# Side-chain changes in a minibinder against a PTS EIIB type-3 domain

The target was a PTS EIIB type-3 domain-containing protein from Bacillota.

Target sequence: MAQLKIALFCSGGMSSSLAGANMQKVFDKEGKDVQVDAYDLGMVDEVGDEVDVIMLAPQISWDYDAVKKSFPDKKVIKLTMQEFGSMSGQVLIDRLTKEGIEYE

Starting binder sequence: GVEAFFAELTNDDKRAIYNSFEAFQALMARWVRRQRGLPDGALEGDPAFQRLIRRLYDIAMDYYQAHFDEFERAANQ

Co-folded model of the target and the binder:
Amino acid sequence: MAQLKIALFCSGGMSSSLAGANMQKVFDKEGKDVQVDAYDLGMVDEVGDEVDVIMLAPQISWDYDAVKKSFPDKKVIKLTMQEFGSMSGQVLIDRLTKEGIEYE
Amino acid sequence: GVEAFFAELTNDDKRAIYNSFEAFQALMARWVRRQRGLPDGALEGDPAFQRLIRRLYDIAMDYYQAHFDEFERAANQ
């Protein structure tokens, strides 16, 4: 089964980097073959085609519709204030399950 | 800075922010207008104003995350 690739975007980059790292720690601890990387939204056109899932921090909600139109074949998730505010790797991974995203 | 914005929040405001980015946006926009002496609704559709508010959210989001327990408590009481 192919590795699941997730790009997490925030306008500032710092908070999404920590959130992404927290997700990666949980996947690694559980032995899951998932790669999570964090990016500034300005990178979405360079990265969007290379990943399976695009996760957007809540403060970039104006860009959600544009991103969804640009990548109609990708899973695009807008994180809630509760999810992103928690910074919890497990909370963010649980969102993937809620969206029906499977991974090995 | 954004510390003054957070210092003005009531528990109802914190609950609203916890449950809605749109509430966060509305409260921040109102606060920015007051800091600049602008009336309610001023520059509502102005792209430059919206970009300013958006840039302030990055700083404000760091603060929100650092104080997340306060907002969670307000929402769950």

Every structure and outcome described here came from a computed prediction of the interface, and none was measured at the bench.

## Helix 4 and its neighbours on helices 2 and 3

Upon Arg54Leu+Gln65Glu+Phe68Thr in the binder, the complex was predicted to form far less readily than with the parent, meaning the best design so far, here the starting one. Binder Arg54 had formed a salt bridge with target Asp63, Gln65 had hydrogen-bonded to target Ser15 and the Phe84 backbone, and Phe68 had lain across target Gln82, Gly85 and Ser86. The variant could not be placed reliably, so which change mattered most was unclear.

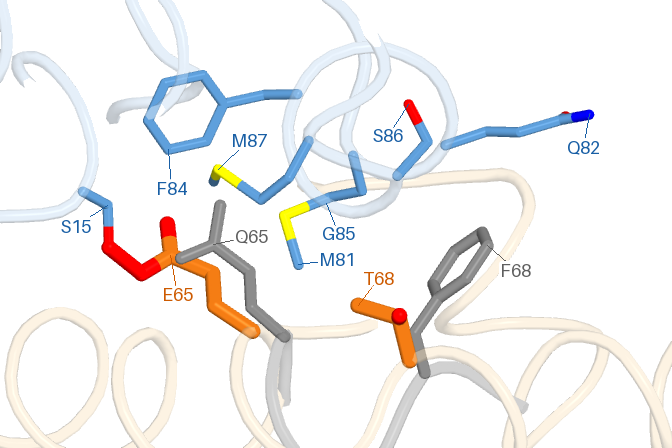
Gln65Glu and Phe68Thr, with old side chains in gray and new ones in orange, beside target residues in blue, including Ser15, Gln82, Phe84 and Gly85. Each close-up shows one of several predicted models, with close polar atoms joined by dashes; only those that persist from model to model count as bonds in the text.

The Ser20Asn+Gln65Val+Phe68Ile variant bound far worse than the parent in the prediction. Ser20, in a binder loop, had only grazed target Met81, whereas the other two changes removed a hydrogen-bonding amide and an aromatic ring from the interface. No dependable binding mode emerged. Like the previous variant, this one altered both 65 and 68, so their effects could not be separated.

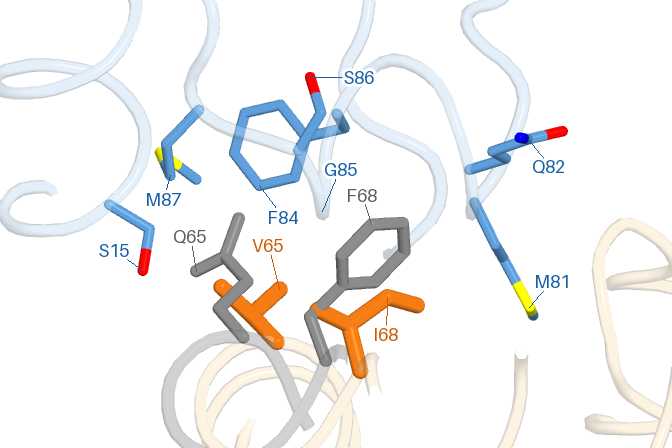
Gln65Val and Phe68Ile beside target Ser15, Gln82 and Phe84 through Met87.

Against the target, the Tyr18Ile+Gln25Glu+Phe68Tyr form was computed to perform far worse than the parent. Binder Tyr18 had rested on target Gln82, and binder Gln25 on target Trp62. Position 68 stayed aromatic, yet the binder's placement again became uncertain. The added hydroxyl, the lost ring at 18 or the new charge at 25 could each have been responsible.

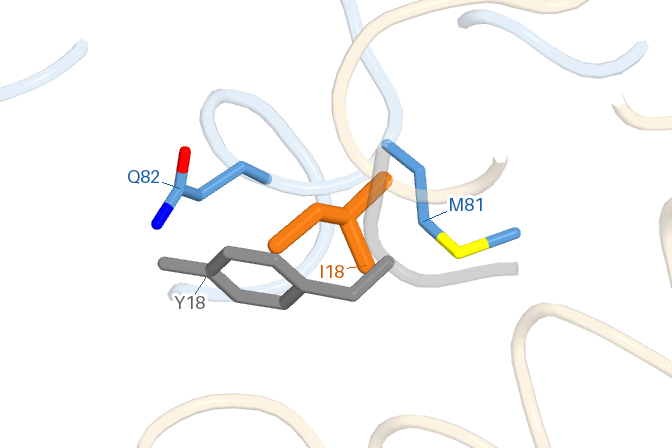
Tyr18Ile next to target Met81 and Gln82.

## The target's Ser11 to Ser15 stretch

After Asp58Leu, the binder showed about the same predicted affinity as the parent, and the change was not kept. Binder Asp58 had hydrogen-bonded to target Ser11, and leucine lay against that same serine. Nonpolar contact apparently made up for the lost bond, which is plausible because a carboxylate pays a price to shed water when it enters an interface.

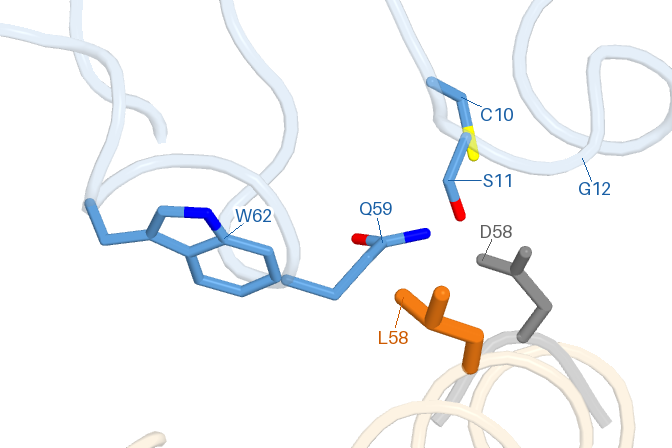
Asp58Leu with target Cys10, Ser11, Gly12, Gln59 and Trp62.

With Gln25Ala+Asp62Leu+Gln65Val, predicted binding improved, and this variant became the parent. Binder Ala25 kept only a trace of the contact with target Trp62. Position 62 exchanged its hydrogen bond to target Ser15 for packing against target Met14. Val65 gave up the glutamine's hydrogen bonds but stayed against target Phe84 and Met87, hydrophobic partners that should suit a small aliphatic side chain. This variant alone could not assign the gain to any one change.

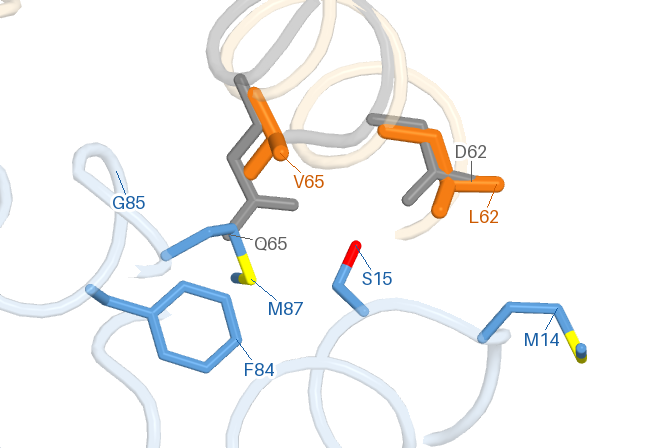
Gln65Val and Asp62Leu facing target Met14, Ser15, Phe84, Gly85 and Met87.

Upon Asn11Asp+Asn19Leu+Leu62Asp, the modelled complex formed about as readily as before, and the parent stayed. Binder position 11 had no lasting contact with the target in either form. Leu19 lost the asparagine's hydrogen bond to target Gln82, while Asp62 recovered the one to target Ser15. These effects may have cancelled, or each may have been small.

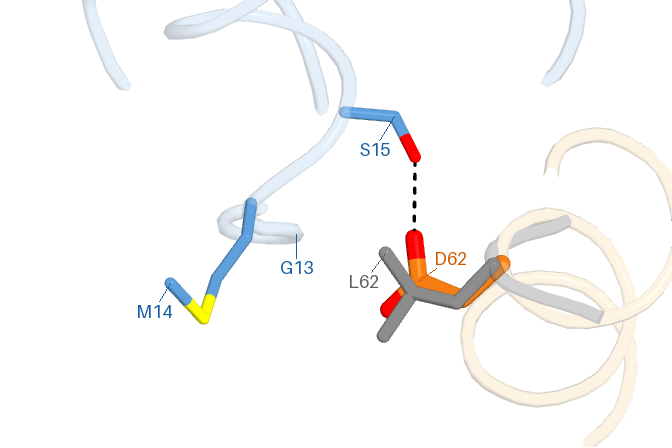
Leu62Asp beside target Gly13, Met14 and Ser15.

## Around target Met81, Phe84 and Ser15

The Phe24Thr+Arg54Tyr+Val65Phe variant was predicted to bind far worse than the parent. Binder Thr24 scarcely reached target Met81, where phenylalanine had packed, and Tyr54 kept neither the arginine's contact with target Trp62 nor its salt bridge to Asp63. The larger Phe65 added contacts with target Ser15 and Gly85. Elsewhere, binder Phe21 left target Trp62 and binder Met61 left target Pro58, while binder Tyr57 met target Met81. That pattern suggested a shifted interface, for which broader contact at 65 did not compensate.

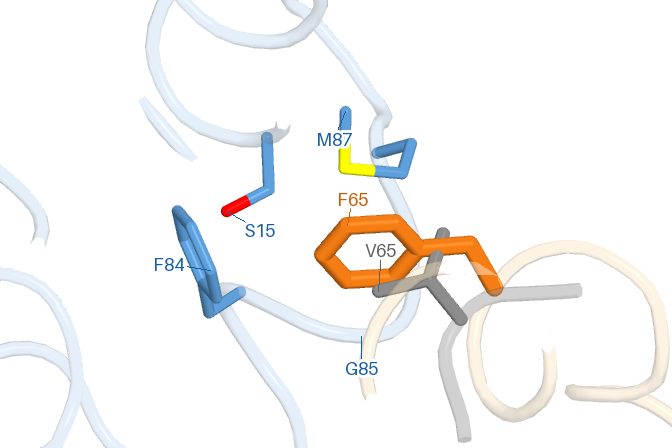
Val65Phe among target Ser15, Phe84, Gly85 and Met87.

The form carrying Leu62Asp alone performed on a par with the parent in the prediction and was not kept. Aspartate gave up the packing against target Met14 and hydrogen-bonded to both the side chain and backbone of target Ser15, while binder Ala25 settled against target Trp62. Position 62 thus seemed to have two comparable options, one nonpolar and one polar. By inference, the earlier gain had come from Gln25Ala, Gln65Val or the pair.

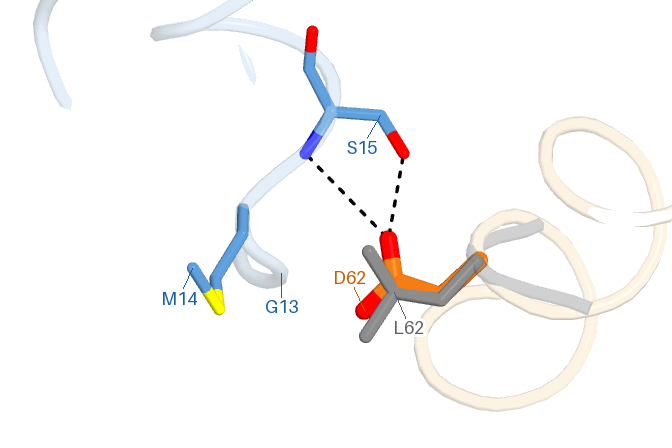
Leu62Asp with the target's Gly13 to Ser15 segment.

After Asn19Glu+Met61Phe+Phe68Tyr, the binder showed a large loss in predicted affinity relative to the parent. Binder Glu19 lost the hydrogen bond to target Gln82, and Tyr68 also came away from Gln82 while staying on target Gly85 and Ser86. Phe61 touched the same target residues as methionine had, namely Pro58, Gln59, Met81 and Phe84. Its helix neighbours did not hold on as well, with Leu62 losing target Met14 and Val65 losing target Phe84, as though the ring had propped the helix away.

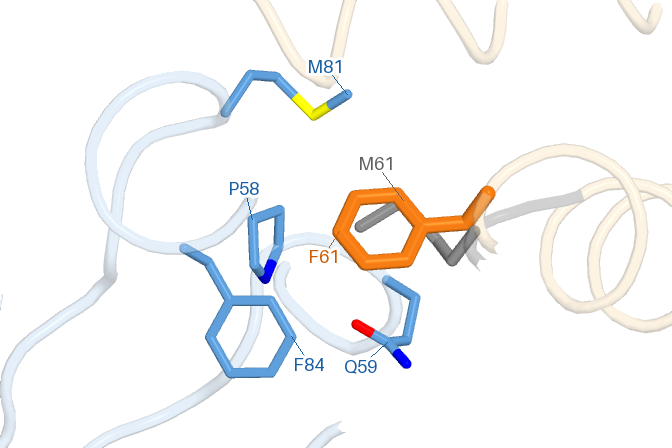
Met61Phe among target Pro58, Gln59, Met81 and Phe84.

With Tyr18Phe+Phe24Leu+Phe68Val, binding was expected to be compromised relative to the parent. Binder Phe18 still lay against target Gln82, so that contact did not require the hydroxyl. Leu24, however, only brushed target Met81, and Val68 retained just target Gly85. Binder Leu62 and Tyr64 also lost their packing with target Met14 and Gly85, respectively. The smaller aliphatic side chains probably could not cover the surface that the two rings had.

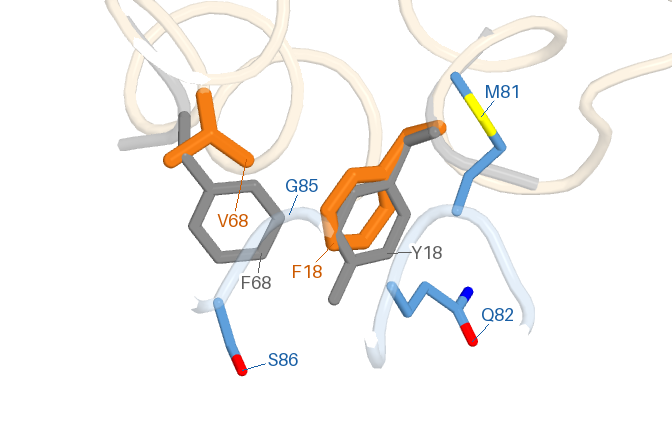
Phe68Val and Tyr18Phe near target Met81, Gln82, Gly85 and Ser86.

For the Ala25Arg+Leu62Asp+Ala74Ile variant, the computed strength of binding grew, and it became the parent. Binder Arg25 lay against target Trp62, which alanine had hardly reached, and binder Phe21 gave up its own contact with that ring. Asp62 again bonded to the side chain and backbone of target Ser15, while position 74 made no persistent contact before or after. Arginine suits tryptophan, offering a long aliphatic stem and a cation for the ring face. Since Leu62Asp alone had been neutral, Arg25 was a plausible source of the gain, though it was not isolated and Ile74 could have acted indirectly.

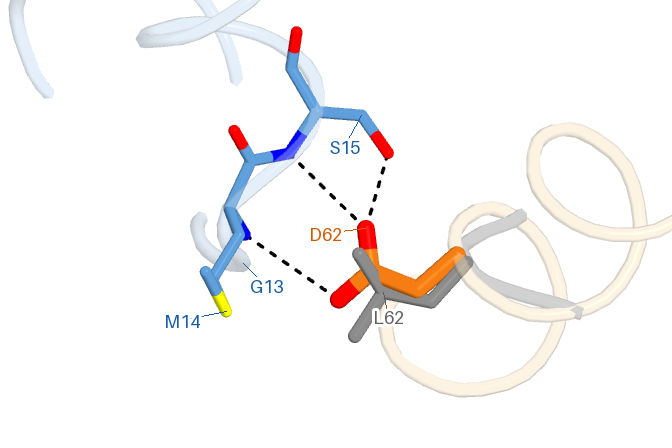
Leu62Asp alongside target Gly13, Met14 and Ser15.

## The face of the target's Met81 to Ser86 segment

Upon Tyr18Gln+Phe24Leu+Tyr64Met, the complex was predicted to form far less readily than with the new parent. Binder Tyr18 had covered target Gln82, and binder Phe24 had leaned on target Met81. Tyr64 had packed against target Met81 and Gly85 while hydrogen-bonding to the Met81 backbone. Removing three rings from this one patch left no trustworthy arrangement of the complex, and their shares in the loss could not be told apart.

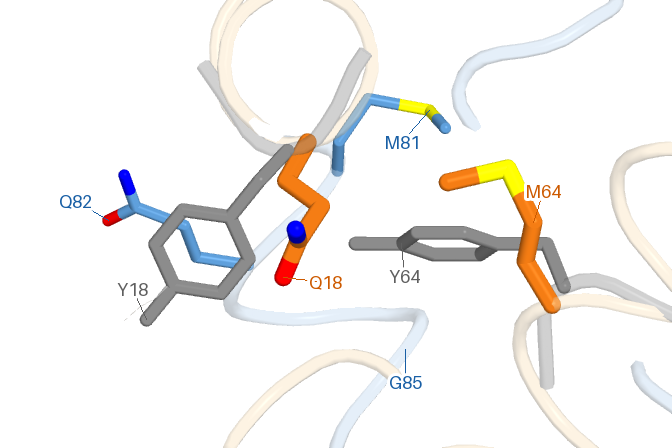
Tyr64Met and Tyr18Gln, with the variant overlaid on the parent's pose, beside target Met81, Gln82 and Gly85.

The Phe68Gln variant, as modelled, bound far worse than the parent. Glutamine kept the contact with target Gly85 but lost Gln82 and Ser86, and new packing between binder Asp58 and target Ser11 did not make up for it. This single change tied a large effect to position 68. Glycine leaves a flat, exposed stretch of backbone on a helix, and a phenyl ring probably covered it much better than a flexible polar side chain could.

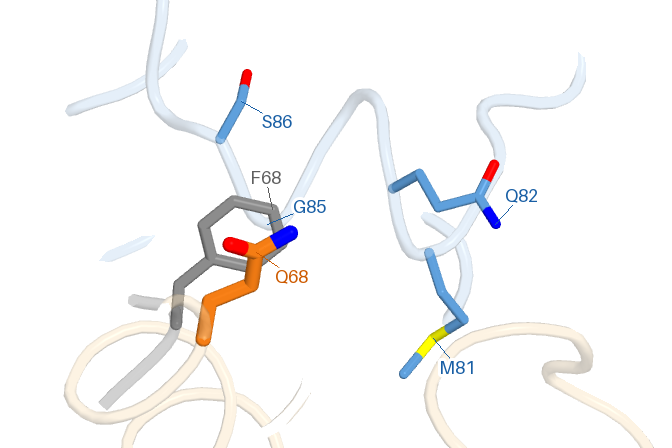
Phe68Gln opposite target Met81, Gln82, Gly85 and Ser86.

Against the target, the Met61Phe form was predicted to perform worse than the parent. Both side chains contacted target Pro58, Gln59, Met81 and Phe84, but with the ring in place binder Val65 lost target Phe84, just as in the earlier variant containing Phe61. Methionine can bend to fit between several neighbours, and the rigid, wider phenylalanine likely fitted only at the expense of packing one helical turn away.

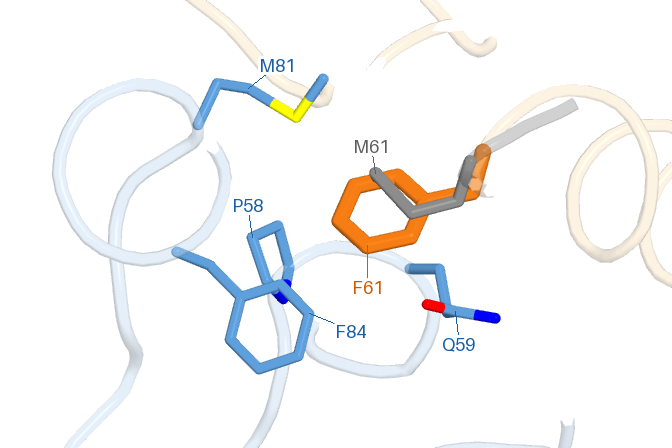
Met61Phe surrounded by target Pro58, Gln59, Met81 and Phe84.

After Ile17Val+Asp58Gly+Phe68Trp, the binder showed a loss in computed affinity relative to the parent. Binder position 17 merely skimmed target Met81 either way, and Gly58 lost the hydrogen bond to target Ser11. Trp68 retained target Gln82, Gly85 and Ser86, and binder Phe21 regained target Trp62. The contacts explained the loss only in part. Unlike the leucine tried earlier, glycine offered almost nothing in place of the bond and may have loosened helix 4, but the bulk of tryptophan could also have contributed.

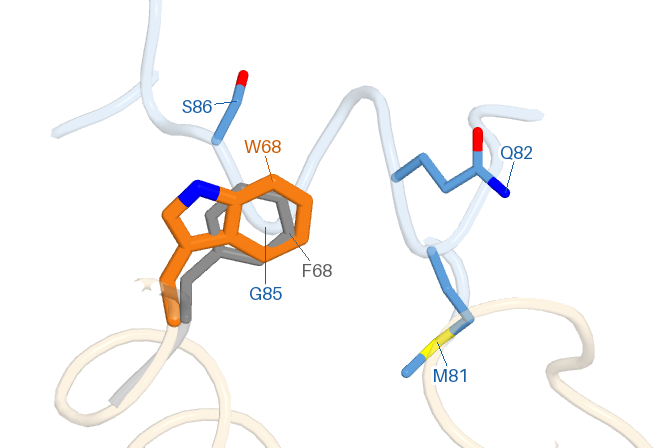
Phe68Trp beside target Met81, Gln82, Gly85 and Ser86.

With Tyr64Val, predicted binding was severely compromised, and the parent stayed. This one change was enough to leave the binder without a well-defined position on the target. Valine has no hydroxyl to offer the target's Met81 backbone and was presumably too short to span Met81 and Gly85 as the ring had. The variant did not distinguish the value of the hydrogen bond from that of the packing.

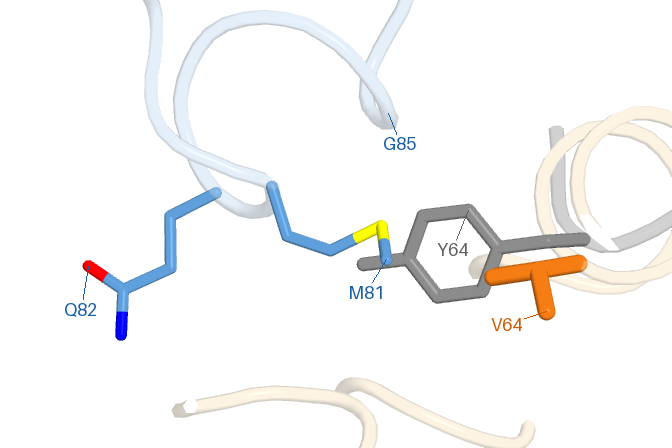
Tyr64Val facing target Met81, Gln82 and Gly85.

For the Tyr18Lys+Tyr64Met+Val65Leu variant, the expected strength of binding shrank sharply relative to the parent. No reliable complex was obtained, so the new contacts could not be read. Given the Tyr64Val result, losing binder Tyr64 was a likely cause, although the lysine opposite target Gln82 and the longer leucine opposite target Phe84 and Met87 could have added to it.

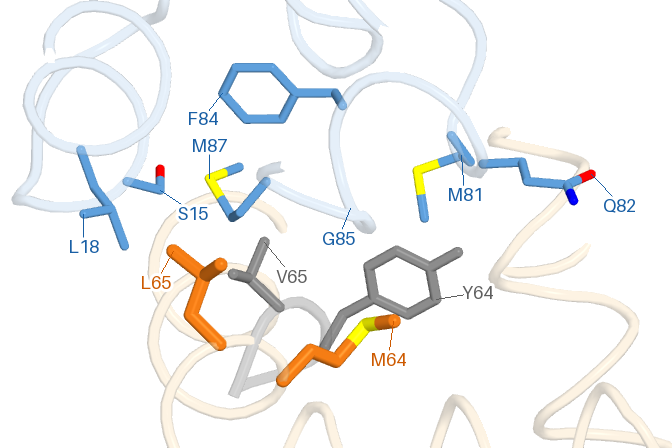
Val65Leu and Tyr64Met with target residues including Ser15, Met81, Phe84, Gly85 and Met87.

## Beside target Gln59

Upon Tyr57Met, the complex was predicted to form more readily, and the change was kept. In the parent, binder Tyr57 had packed against target Gln59 and hydrogen-bonded to its backbone, whereas methionine made no consistent contact with the target. The contacts therefore did not explain the gain. Removing the ring may have let neighbouring side chains settle more comfortably, but that remained conjecture.

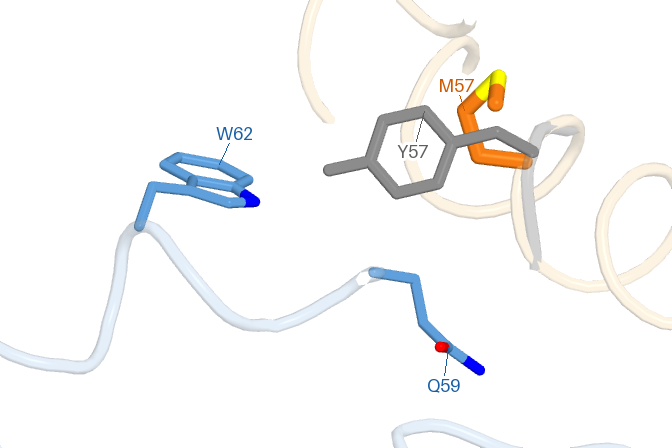
Tyr57Met near target Gln59 and Trp62.

## The interface as a whole

The best design overall carried Gln25Arg+Tyr57Met+Gln65Val+Ala74Ile relative to the start. It was predicted to bind far better than the starting design, and its interface was modelled with confidence.

Final binder sequence: GVEAFFAELTNDDKRAIYNSFEAFRALMARWVRRQRGLPDGALEGDPAFQRLIRRLMDIAMDYYVAHFDEFERIANQ

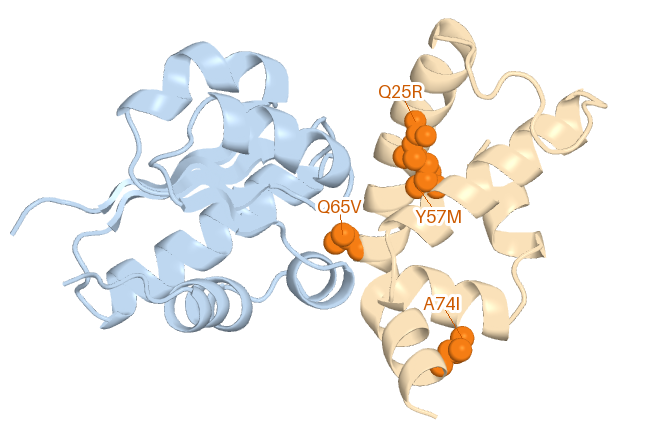
The whole final complex, with the target in pale blue, the binder in pale orange and the side chains that differ from the start as orange spheres.

The predictions favored a binder that covered the target's Met81 to Met87 segment with well-fitted aromatic and aliphatic side chains. Single changes gave the clearest support to three binder residues: Tyr64 for packing and a hydrogen bond to the target's Met81 backbone, Phe68 across target Gln82, Gly85 and Ser86, and a flexible Met61 between target Pro58, Gln59, Met81 and Phe84. Support for rings at binder positions 18 and 24, a compact Val65 against target Phe84 and Met87, and Arg25 on target Trp62 came only from combined changes. Binder Phe21 also packed in the interface but was never varied.

Opposite target Ser11 to Ser15, the predictions were more permissive, accepting either aspartate or leucine at binder positions 58 and 62. At 57 they preferred methionine to tyrosine despite the lost contacts. They argued against giving up Tyr64 or putting phenylalanine at 61, and every variant that replaced Phe68 fared worse, including those that put another aromatic there alongside other changes.